Mutating a minibinder against MinC

The target is the probable septum site-determining protein MinC from Litorivicinus lipolyticus, possibly a single domain of it. MinC proteins help bacteria position their division site.

Target sequence: MFALNATDYPLLILTLGSNDPVKLDQWFASSVTQAPDMLSRPWIIDLGSFPGHVDIGEMVRVCRKFGVTLAGVMGAGGGALSQASAMGLACLPNADHLAVLPVVQPAAEAPPSPAPVAPTADGARVVASPVRSGQQVWAQHQDLVLLGTVSAAAEVMADGNVHCYGTLRGRVAAGVSGNENARVFVRKLEAQVVSIAGVYMAEEELAALPQWGQSAMFSLVDHRLQVAALPDS

Starting binder, 72 residues: SEAKRHAEGLLRYLDYTIRKGFFSPLMMKILVERVANNPELKNDPEIRREVERIIRKYPEEYRREYEEILRQ

A model of the two together, with the target as the first chain:
């Protein structure tokens, strides 16, 4: 009478930029309350760079406060793993393990009506909501796609490329694993720092660029950042 | 060496953020893990000194994590 099947199901993945539950509460208050369709889906919280330094009980409390159904955590370690397991949450491996799972490709919250198939967009983490001051985001082993604004004092990082379709006011770092071929694409450049593979350009120099306030592509050539305008197409 | 050059770049970036009044815990963790997992960097006294100098400027909760990673 019981049946077991495997299927693809779209989940929402939130990568923590802070281990402070007050900052999660603030983010939910501004982001989740305006998008009720997000509440109809189960969520995974990716602990990012805080694998053992997150109070899972507090994160569950905040999720419950805003009606977010928390199905599990990703990348938990140490005490956070024990806590999440004890609370009955799914404990998924970190994002690089998901990148090697060929059939799983979650779509972000975007309103697509997918036909049948295994998801695509492997190799990119999409963050649809704004990244606020004091928050940090890291796309480990993949590209980062930012659909919202990156506020001053926020820091966004990727092992691969970074694509920012909002206004970039904070700090961005591509190729943080040492990948000198990584690039940064920015729709509106107002950044505090742009970095590729540890080579950075600070706001004082960025503000002097012709591309300040405009779209730009950054690349690393001969260990120096080069900046180009994005073509009009 | 290329590994040393990238580690030095991350150190300069992290030093810059400290001078501007910011902490970059994720970037610091990336650097610390790279040093711990690369024998060239792990055994380089100049790299170790610079990493330790910057770690000391971080809050204790982060310092404890970073120091534990380096001991591995």
């Amino acid at each position: 009478m019981f049946a077991l099947n495997a299927t693809d199901y779209p989940l929402l993945i939130l990568t923590l930029g802070s281990n402070d539950p007050v900052k999660l509460d603030q983010w939910f208050a501004s982001s989740v309350t305006q998008a009720p369709d997000m509440l109809s889906r189960p969520w995974i919280i990716d602990l990012g760079s805080f694998p053992g330094h997150v109070d899972i009980g507090e994160m569950v409390r905040v999720c419950r406060k805003f009606g977010v159904t928390l199905a599990g955590v990703m990348g938990a370690g140490g005490g956070a793993l024990s806590q999440a397991s004890a609370m009955g949450l799914a404990c998924l491996p970190n994002a690089d393990h998901l990148a090697v799972l060929p059939v799983v490709q979650p779509a972000a919250e975007a309103p697509p009506s997918p036909a049948p198939v295994a998801p695509t967009a492997d190799g990119a983490r999409v963050v649809a909501s704004p990244v606020r001051s004091g928050q940090q985001v890291w796309a480990q082993h993949q590209d980062l796609v930012l659909l919202g604004t990156v506020s001053a004092a926020a820091e966004v990082m990727a092992d691969g490329n970074v694509h920012c379709y909002g206004t970039l006011r904070g700090r961005v770092a591509a190729g943080v694993s040492g990948n000198e071929n990584a690039r940064v694409f920015v729709r509106k450049l107002e950044a505090q720092v742009v970095s590729i593979a540890g080579v950075y350009m600070a706001e004082e120099e960025l503000a002097a660029l012709p591309q300040w306030g405009q779209s730009a592509m950054f690349s690393l050539v001969d260990h120096r950042l080069q900046v180009a305008a994005l073509p009009d197409s | 060496s290329e590994a040393k050059r990238h580690a030095e770049g991350l150190l300069r970036y992290l030093d810059y953020t400290i001078r501007k009044g910011f902490f970059s815990p994720l970037m610091m963790k990336i650097l610390v893990e790279r040093v711990a997992n690369n024998p060239e960097l792990k055994n380089d006294p100049e790299i170790r000194r610079e990493v330790e100098r910057i770690i000391r400027k971080y809050p204790e909760e982060y310092r404890r994590e970073y120091e534990e990673i380096l001991r591995q």

The site is built mainly from strands and loops. Target Trp138, Met157 and Val176 form one nonpolar patch, and Val193, Tyr200 and Ala202 another, with polar Gln136, Glu155, Arg171, Glu180 and Glu204 between and around them. The binder meets this surface with its first two helices and their connecting loop.

All structures and binding outcomes here are computed by a model, not measured. Each trial mutates the best design so far, called the reference, and is compared with it. Mutations always refer to the binder.

Trial 1. In Y16R+E65N, the replaced Tyr16 of helix 1 rests on target Val193, Tyr200 and Ala202, while Glu65 of helix 5 has no lasting target contact. The variant is predicted to bind far less well than the reference and is discarded. The model cannot place it reliably. Putting a flexible, charged side chain on a nonpolar patch is the likelier cause, although neither mutation is tested alone.

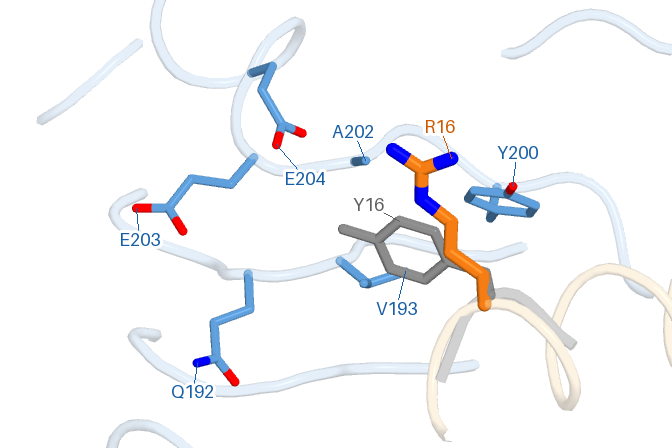
Y16R near target Val193, Tyr200 and Ala202, with the variant overlaid on the earlier pose; in close-ups the old side chain is gray, the new one orange and the target's residues blue. Only one of the repeated predictions is pictured each time, with dashes for its possible hydrogen bonds; a bond that most other predictions lack is treated as absent in the text.

Trial 2. E2Q changes a helix 1 glutamate that lies close to target Glu180. In predicted binding, the advantage goes to the variant, which becomes the reference. Gln2 only grazes target Gly178 and Glu180, so the gain probably comes from removing repulsion between like charges.

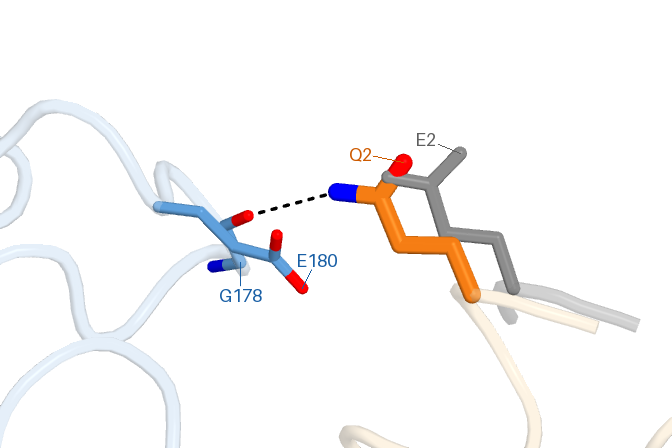
E2Q beside target Gly178 and Glu180.

Trial 3. Q2F replaces that glutamine and its light contact with target Gly178 and Glu180. The mutation is predicted to be unfavorable, so Gln2 stays. Phe2 lies more fully against both residues, but a nonpolar ring may be a poor neighbor for a carboxylate that needs solvation. More contact need not mean better predicted binding.

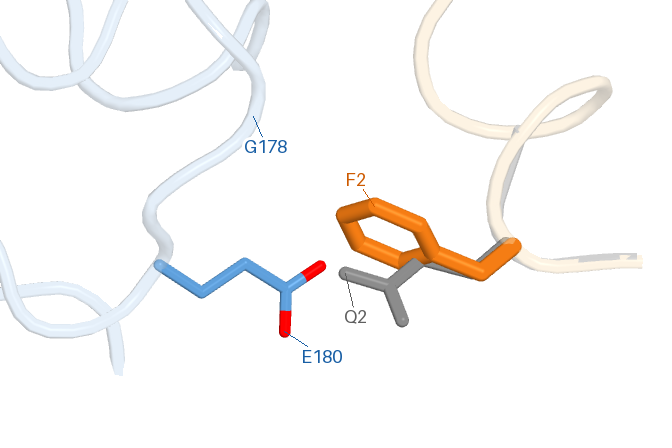
Q2F beside target Gly178 and Glu180, with the old binder overlaid on the new pose.

Trial 4. Y13W+F22H changes Tyr13 of helix 1, which hydrogen-bonds to target Glu155 and Arg171 and contacts Val193 and Tyr200, and the loop's Phe22, which brushes Ala153, Arg171 and Gln192. Carrying the pair, the binder is impaired in predicted binding, and the reference stands. Trp13 keeps the Glu155 bond but leaves Tyr200, and His22 rests on Arg171. The binder shifts, drawing its Met27 and Ile30 off target Val176. The larger indole may force this move, though His22 could contribute.

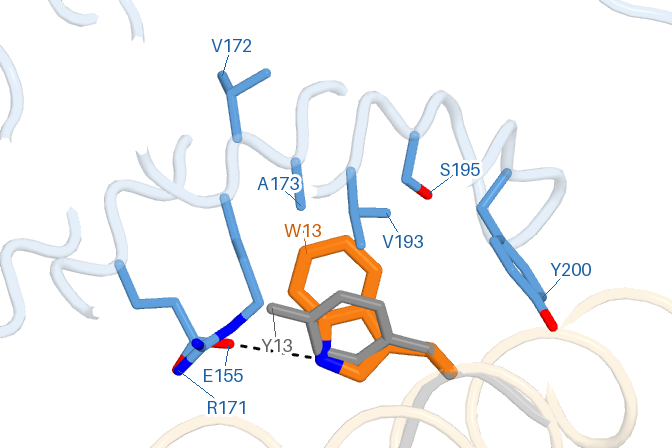
Y13W among target Glu155, Arg171, Val193 and Tyr200, with the old binder overlaid on the new pose.

Trial 5. P25T+L26F alters the start of helix 2, where Pro25 grazes target Gln136 and Leu26 contacts Gln136 and Met157. The modelled comparison favors the variant, and both mutations are carried forward. Thr25 hydrogen-bonds to Gln136 through side chain and backbone, Phe26 extends onto Val137 and Trp138, and the backbone of binder Phe23 also bonds to Gln136. Threonine offers a hydroxyl and a backbone NH that proline lacks, while phenylalanine covers more nonpolar surface. Either or both may explain the gain.

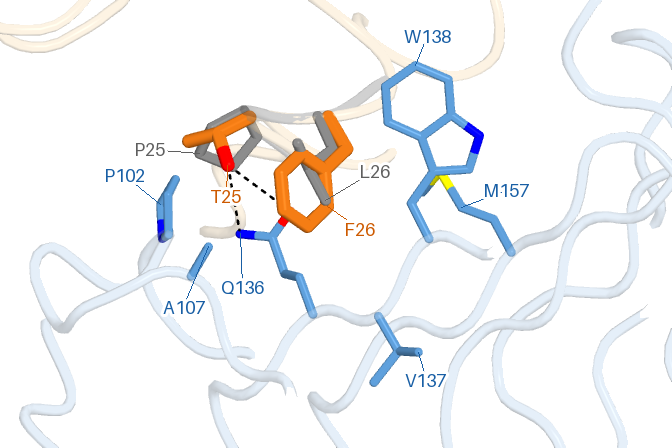
P25T+L26F near target Gln136, Val137, Trp138 and Met157, with the old binder overlaid on the new pose.

Trial 6. R12F+Y62F replaces Arg12 of helix 1, in light contact with target Tyr200, and Tyr62 of helix 5, in light contact with Val103. The pair is predicted to be strongly unfavorable and is dropped. No dependable bound arrangement emerges, and such marginal contacts do not explain so large a loss.

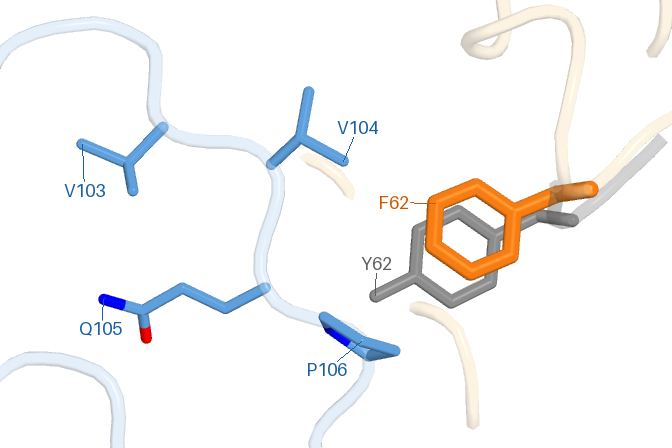
Y62F near target Val103, Val104, Gln105 and Pro106.

Trial 7. I30V shortens a helix 2 side chain that sits on target Trp138 and Val176. Predicted binding is essentially unchanged, and the reference keeps Ile30. Valine reaches the same partners, suggesting that isoleucine's extra carbon is dispensable.

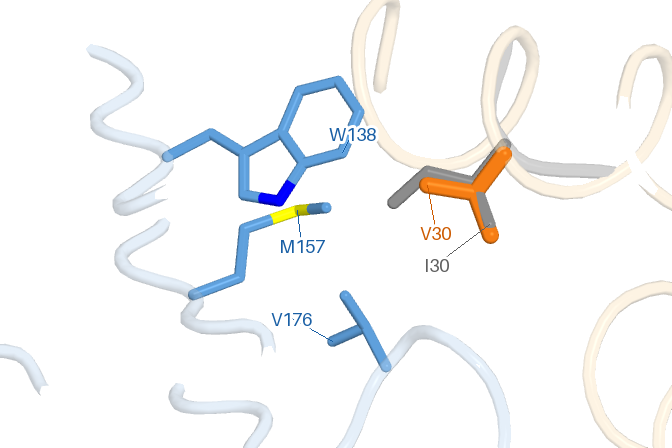
I30V against target Trp138, Met157 and Val176.

Trial 8. I30L+E61K changes the same isoleucine on target Trp138 and Val176, along with Glu61 of helix 5, which has no regular target partner. The reference holds a large predicted advantage and is retained. Leu30 keeps Val176 but loses Trp138, the binder shifts, and the backbone bonds from its Phe23 and Thr25 to target Gln136 disappear. Lys61 makes no lasting contact either. Position 30 may therefore need the β-branched shape shared by isoleucine and valine, though an effect of the charge reversal cannot be excluded.

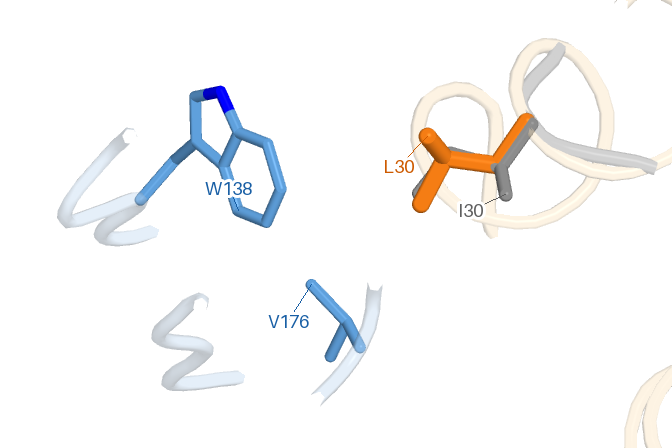
I30L near target Trp138 and Val176, with the old binder overlaid on the new pose.

Trial 9. E60D shortens a helix 5 glutamate that does not steadily touch the target. The mutation is neutral for predicted binding and is not adopted. Asp60 keeps the charge and likewise finds no partner.

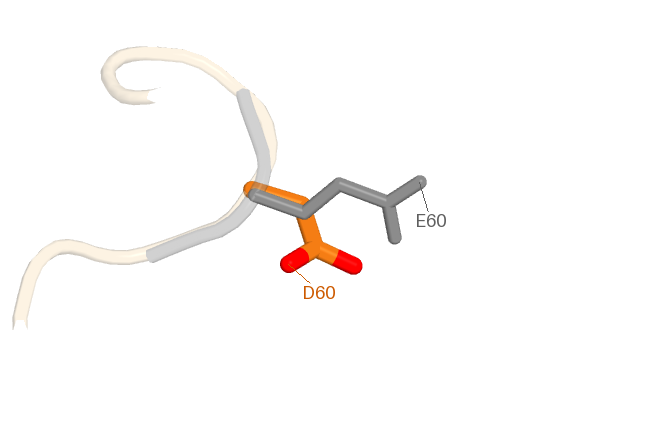
E60D, with the old binder overlaid on the new pose and no target residue close enough to draw.

Trial 10. F23S removes the ring from a loop residue whose backbone hydrogen-bonds to target Gln136. The variant is expected to bind about as well as the reference, which stays. The binder shifts: the Ser23 backbone bonds to target Arg171, the Phe26 backbone takes up Gln136, and binder Lys20 loses its salt bridge to Glu204. Gains and losses appear to balance.

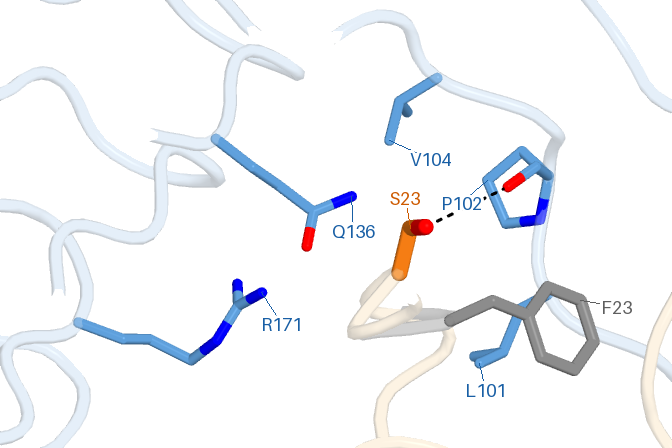
F23S near target Pro102, Gln136 and Arg171, with the old binder overlaid on the new pose.

Trial 11. R5N+K20E changes two basic residues of helix 1. Arg5 forms a salt bridge with target Glu180 and lies hydrogen-bonded against His223, while Lys20 pairs with Glu204. Predicted binding favors the reference, so neither mutation is kept. Asn5 only brushes His223, Glu20 only brushes Arg171, and the binder moves. Losing positive charge opposite the target's glutamates is a plausible cause, but the two effects cannot be separated.

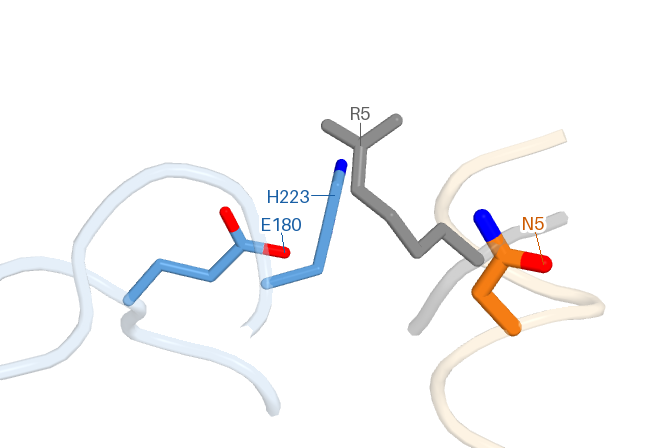
R5N near target Glu180 and His223.

Trial 12. K20V+T25H replaces Lys20, salt-bridged to target Glu204, and Thr25, hydrogen-bonded to Gln136. The pair is predicted to be highly unfavorable and is discarded. Val20 has no lasting partner, His25 keeps only the backbone bond, and binder Phe26 leaves target Val137. The salt bridge was also lost in trial 10 without a net penalty, so disruption around Gln136 may account for part of the decline.

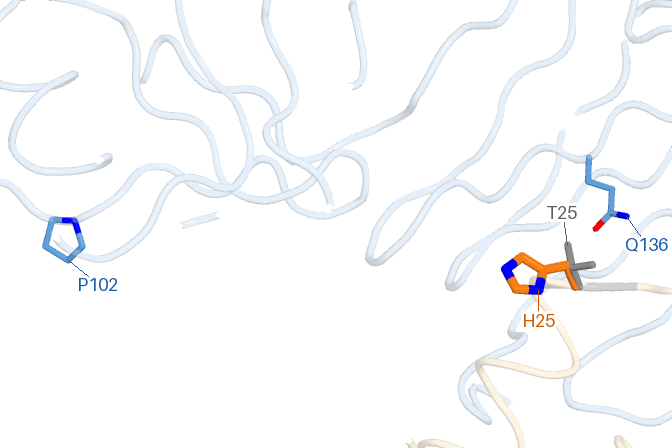
T25H near target Pro102 and Gln136.

Trial 13. M27H changes a helix 2 methionine that lies on target Met157 and Val176. With histidine here, modelled binding is weaker, so Met27 stays. His27 keeps Met157 and gains a hydrogen bond to Glu155 but loses Val176, while binder Tyr13 leaves target Ser195. The new bond apparently does not compensate for replacing a pliable nonpolar chain with a rigid polar ring.

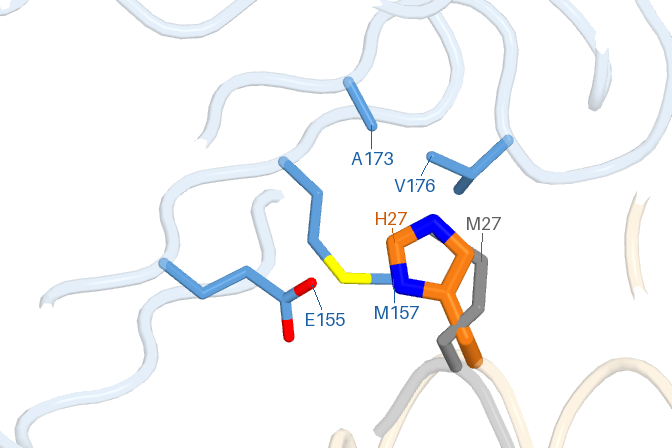
M27H among target Glu155, Met157, Ala173 and Val176.

Trial 14. R5F+H6S alters neighbors in helix 1. Arg5 engages target Glu180 and His223; His6 hydrogen-bonds to the backbone of Val176 and Gly178 and nestles against Ser177, Gly178 and Ala197. The computed advantage goes to the reference by a wide margin, and it stands. The model finds no reliable placement for the variant. Phenylalanine cannot form arginine's polar bonds, and serine is probably too short to replace histidine, so this end of the helix may lose its anchorage.

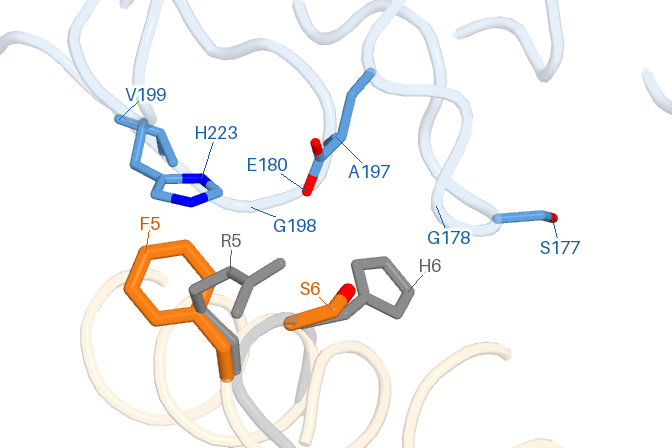
R5F+H6S near target Ser177, Gly178, Glu180, Ala197 and His223, with the variant overlaid on the earlier pose.

Trial 15. F22M+F23Y changes the loop, where Phe22 contacts target Ala153 and Arg171 and the Phe23 backbone bonds to Gln136. The pair is roughly neutral for predicted binding and is not adopted. After a shift in pose, Met22 lies on Arg171 and bonds to it through its backbone, while Tyr23 grazes Gln136 and Arg171. As in trial 10, the loop seems able to trade one backbone bond for another.

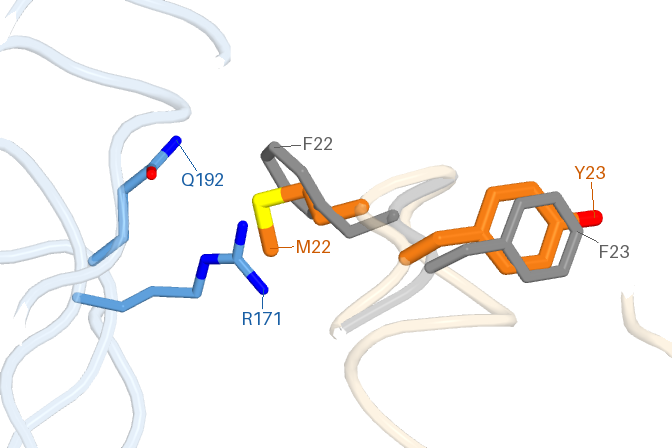
F22M+F23Y near target Arg171 and Gln192, with the old binder overlaid on the new pose.

Trial 16. T17S+I30V trims Thr17 of helix 1, which brushes target Arg171, and Ile30, which sits on Trp138 and Val176. Carrying both, the binder is improved in predicted binding and becomes the reference. Ser17 hydrogen-bonds to Arg171, Val30 keeps isoleucine's partners, and binder Phe22 gains contact with target Gln136 and Glu155. Because I30V alone was neutral on the same reference, T17S is the likely source of the gain, perhaps needing Val30 alongside it. Losing the methyl group may free the hydroxyl to face the arginine.

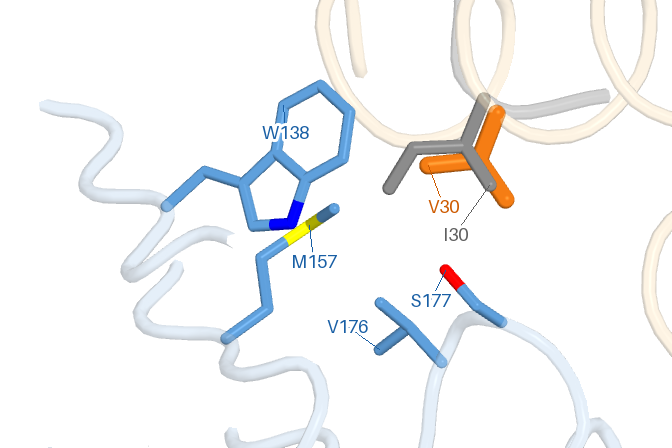
I30V against target Trp138, Met157, Val176 and Ser177.

Trial 17. L10Y+F26L changes Leu10 of helix 1, which grazes target Val176 and Gly198, and Phe26, which covers Gln136, Val137, Trp138 and Met157. The reference has the predicted advantage and is kept. Leu26 retains all of phenylalanine's partners. Tyr10 bonds to the Val176 backbone and contacts Ala197 and Gly198, while binder His6 loses its bonds to the Val176 and Gly178 backbone and turns to Glu180. Tyrosine probably crowds out the histidine, although the smaller Leu26 may also carry a cost.

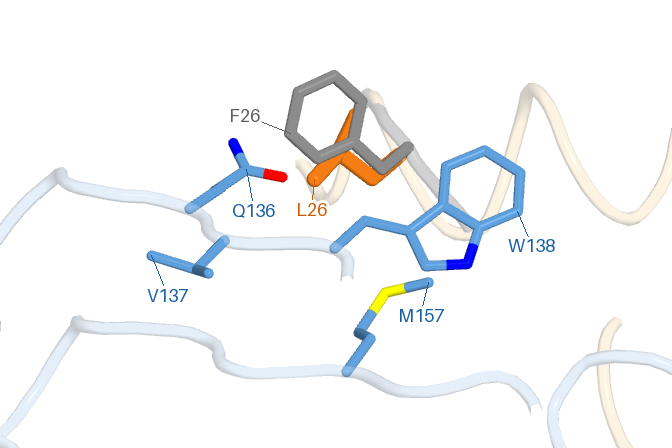
F26L against target Gln136, Val137, Trp138 and Met157.

The best design is that of trial 16, carrying E2Q+T17S+P25T+L26F+I30V. It is predicted to bind far better than the starting binder, and its interface is modelled with confidence.

Final sequence: SQAKRHAEGLLRYLDYSIRKGFFSTFMMKVLVERVANNPELKNDPEIRREVERIIRKYPEEYRREYEEILRQ

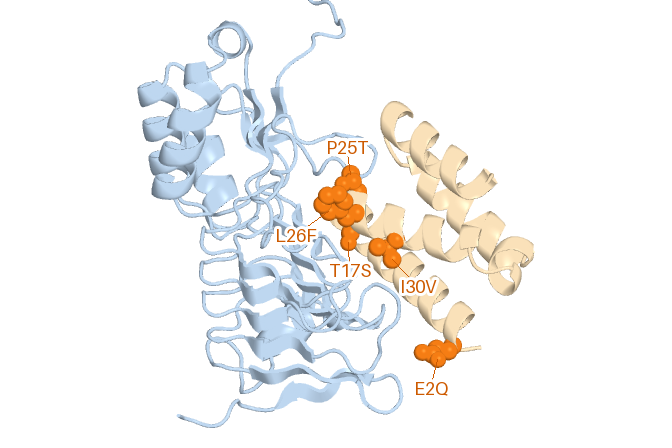
The final complex, with the target pale blue, the binder pale orange and side chains that differ from the start as orange spheres.

Against MinC, the predictions favor nonpolar side chains of fitting shape, surrounded by well-placed polar groups. On helix 1, binder Tyr13 and Tyr16 cover the target's Val193 and Tyr200 patch, with Tyr13 also bonding to Glu155. On helix 2, Phe26, a flexible Met27 and a β-branched residue at 30 cover target Trp138, Met157 and Val176.

Around these patches, the favored binder has neutral, polar Gln2 near target Glu180, Arg5 against His223, His6 bonded to the Val176 and Gly178 backbone, and Lys20 opposite Glu204. Small hydroxyl side chains at 17 and 25 engage target Arg171 and Gln136. Binder positions 22, 23 and 60 tolerate some variation.

The predictions argue against an acidic or nonpolar aromatic residue at binder position 2 and against histidine at 27. Less certainly, because the evidence comes from paired mutations, they also discourage extra bulk at 10, 13 or 25, charge at 16, leucine at 30, and loss of Arg5, His6 or Lys20.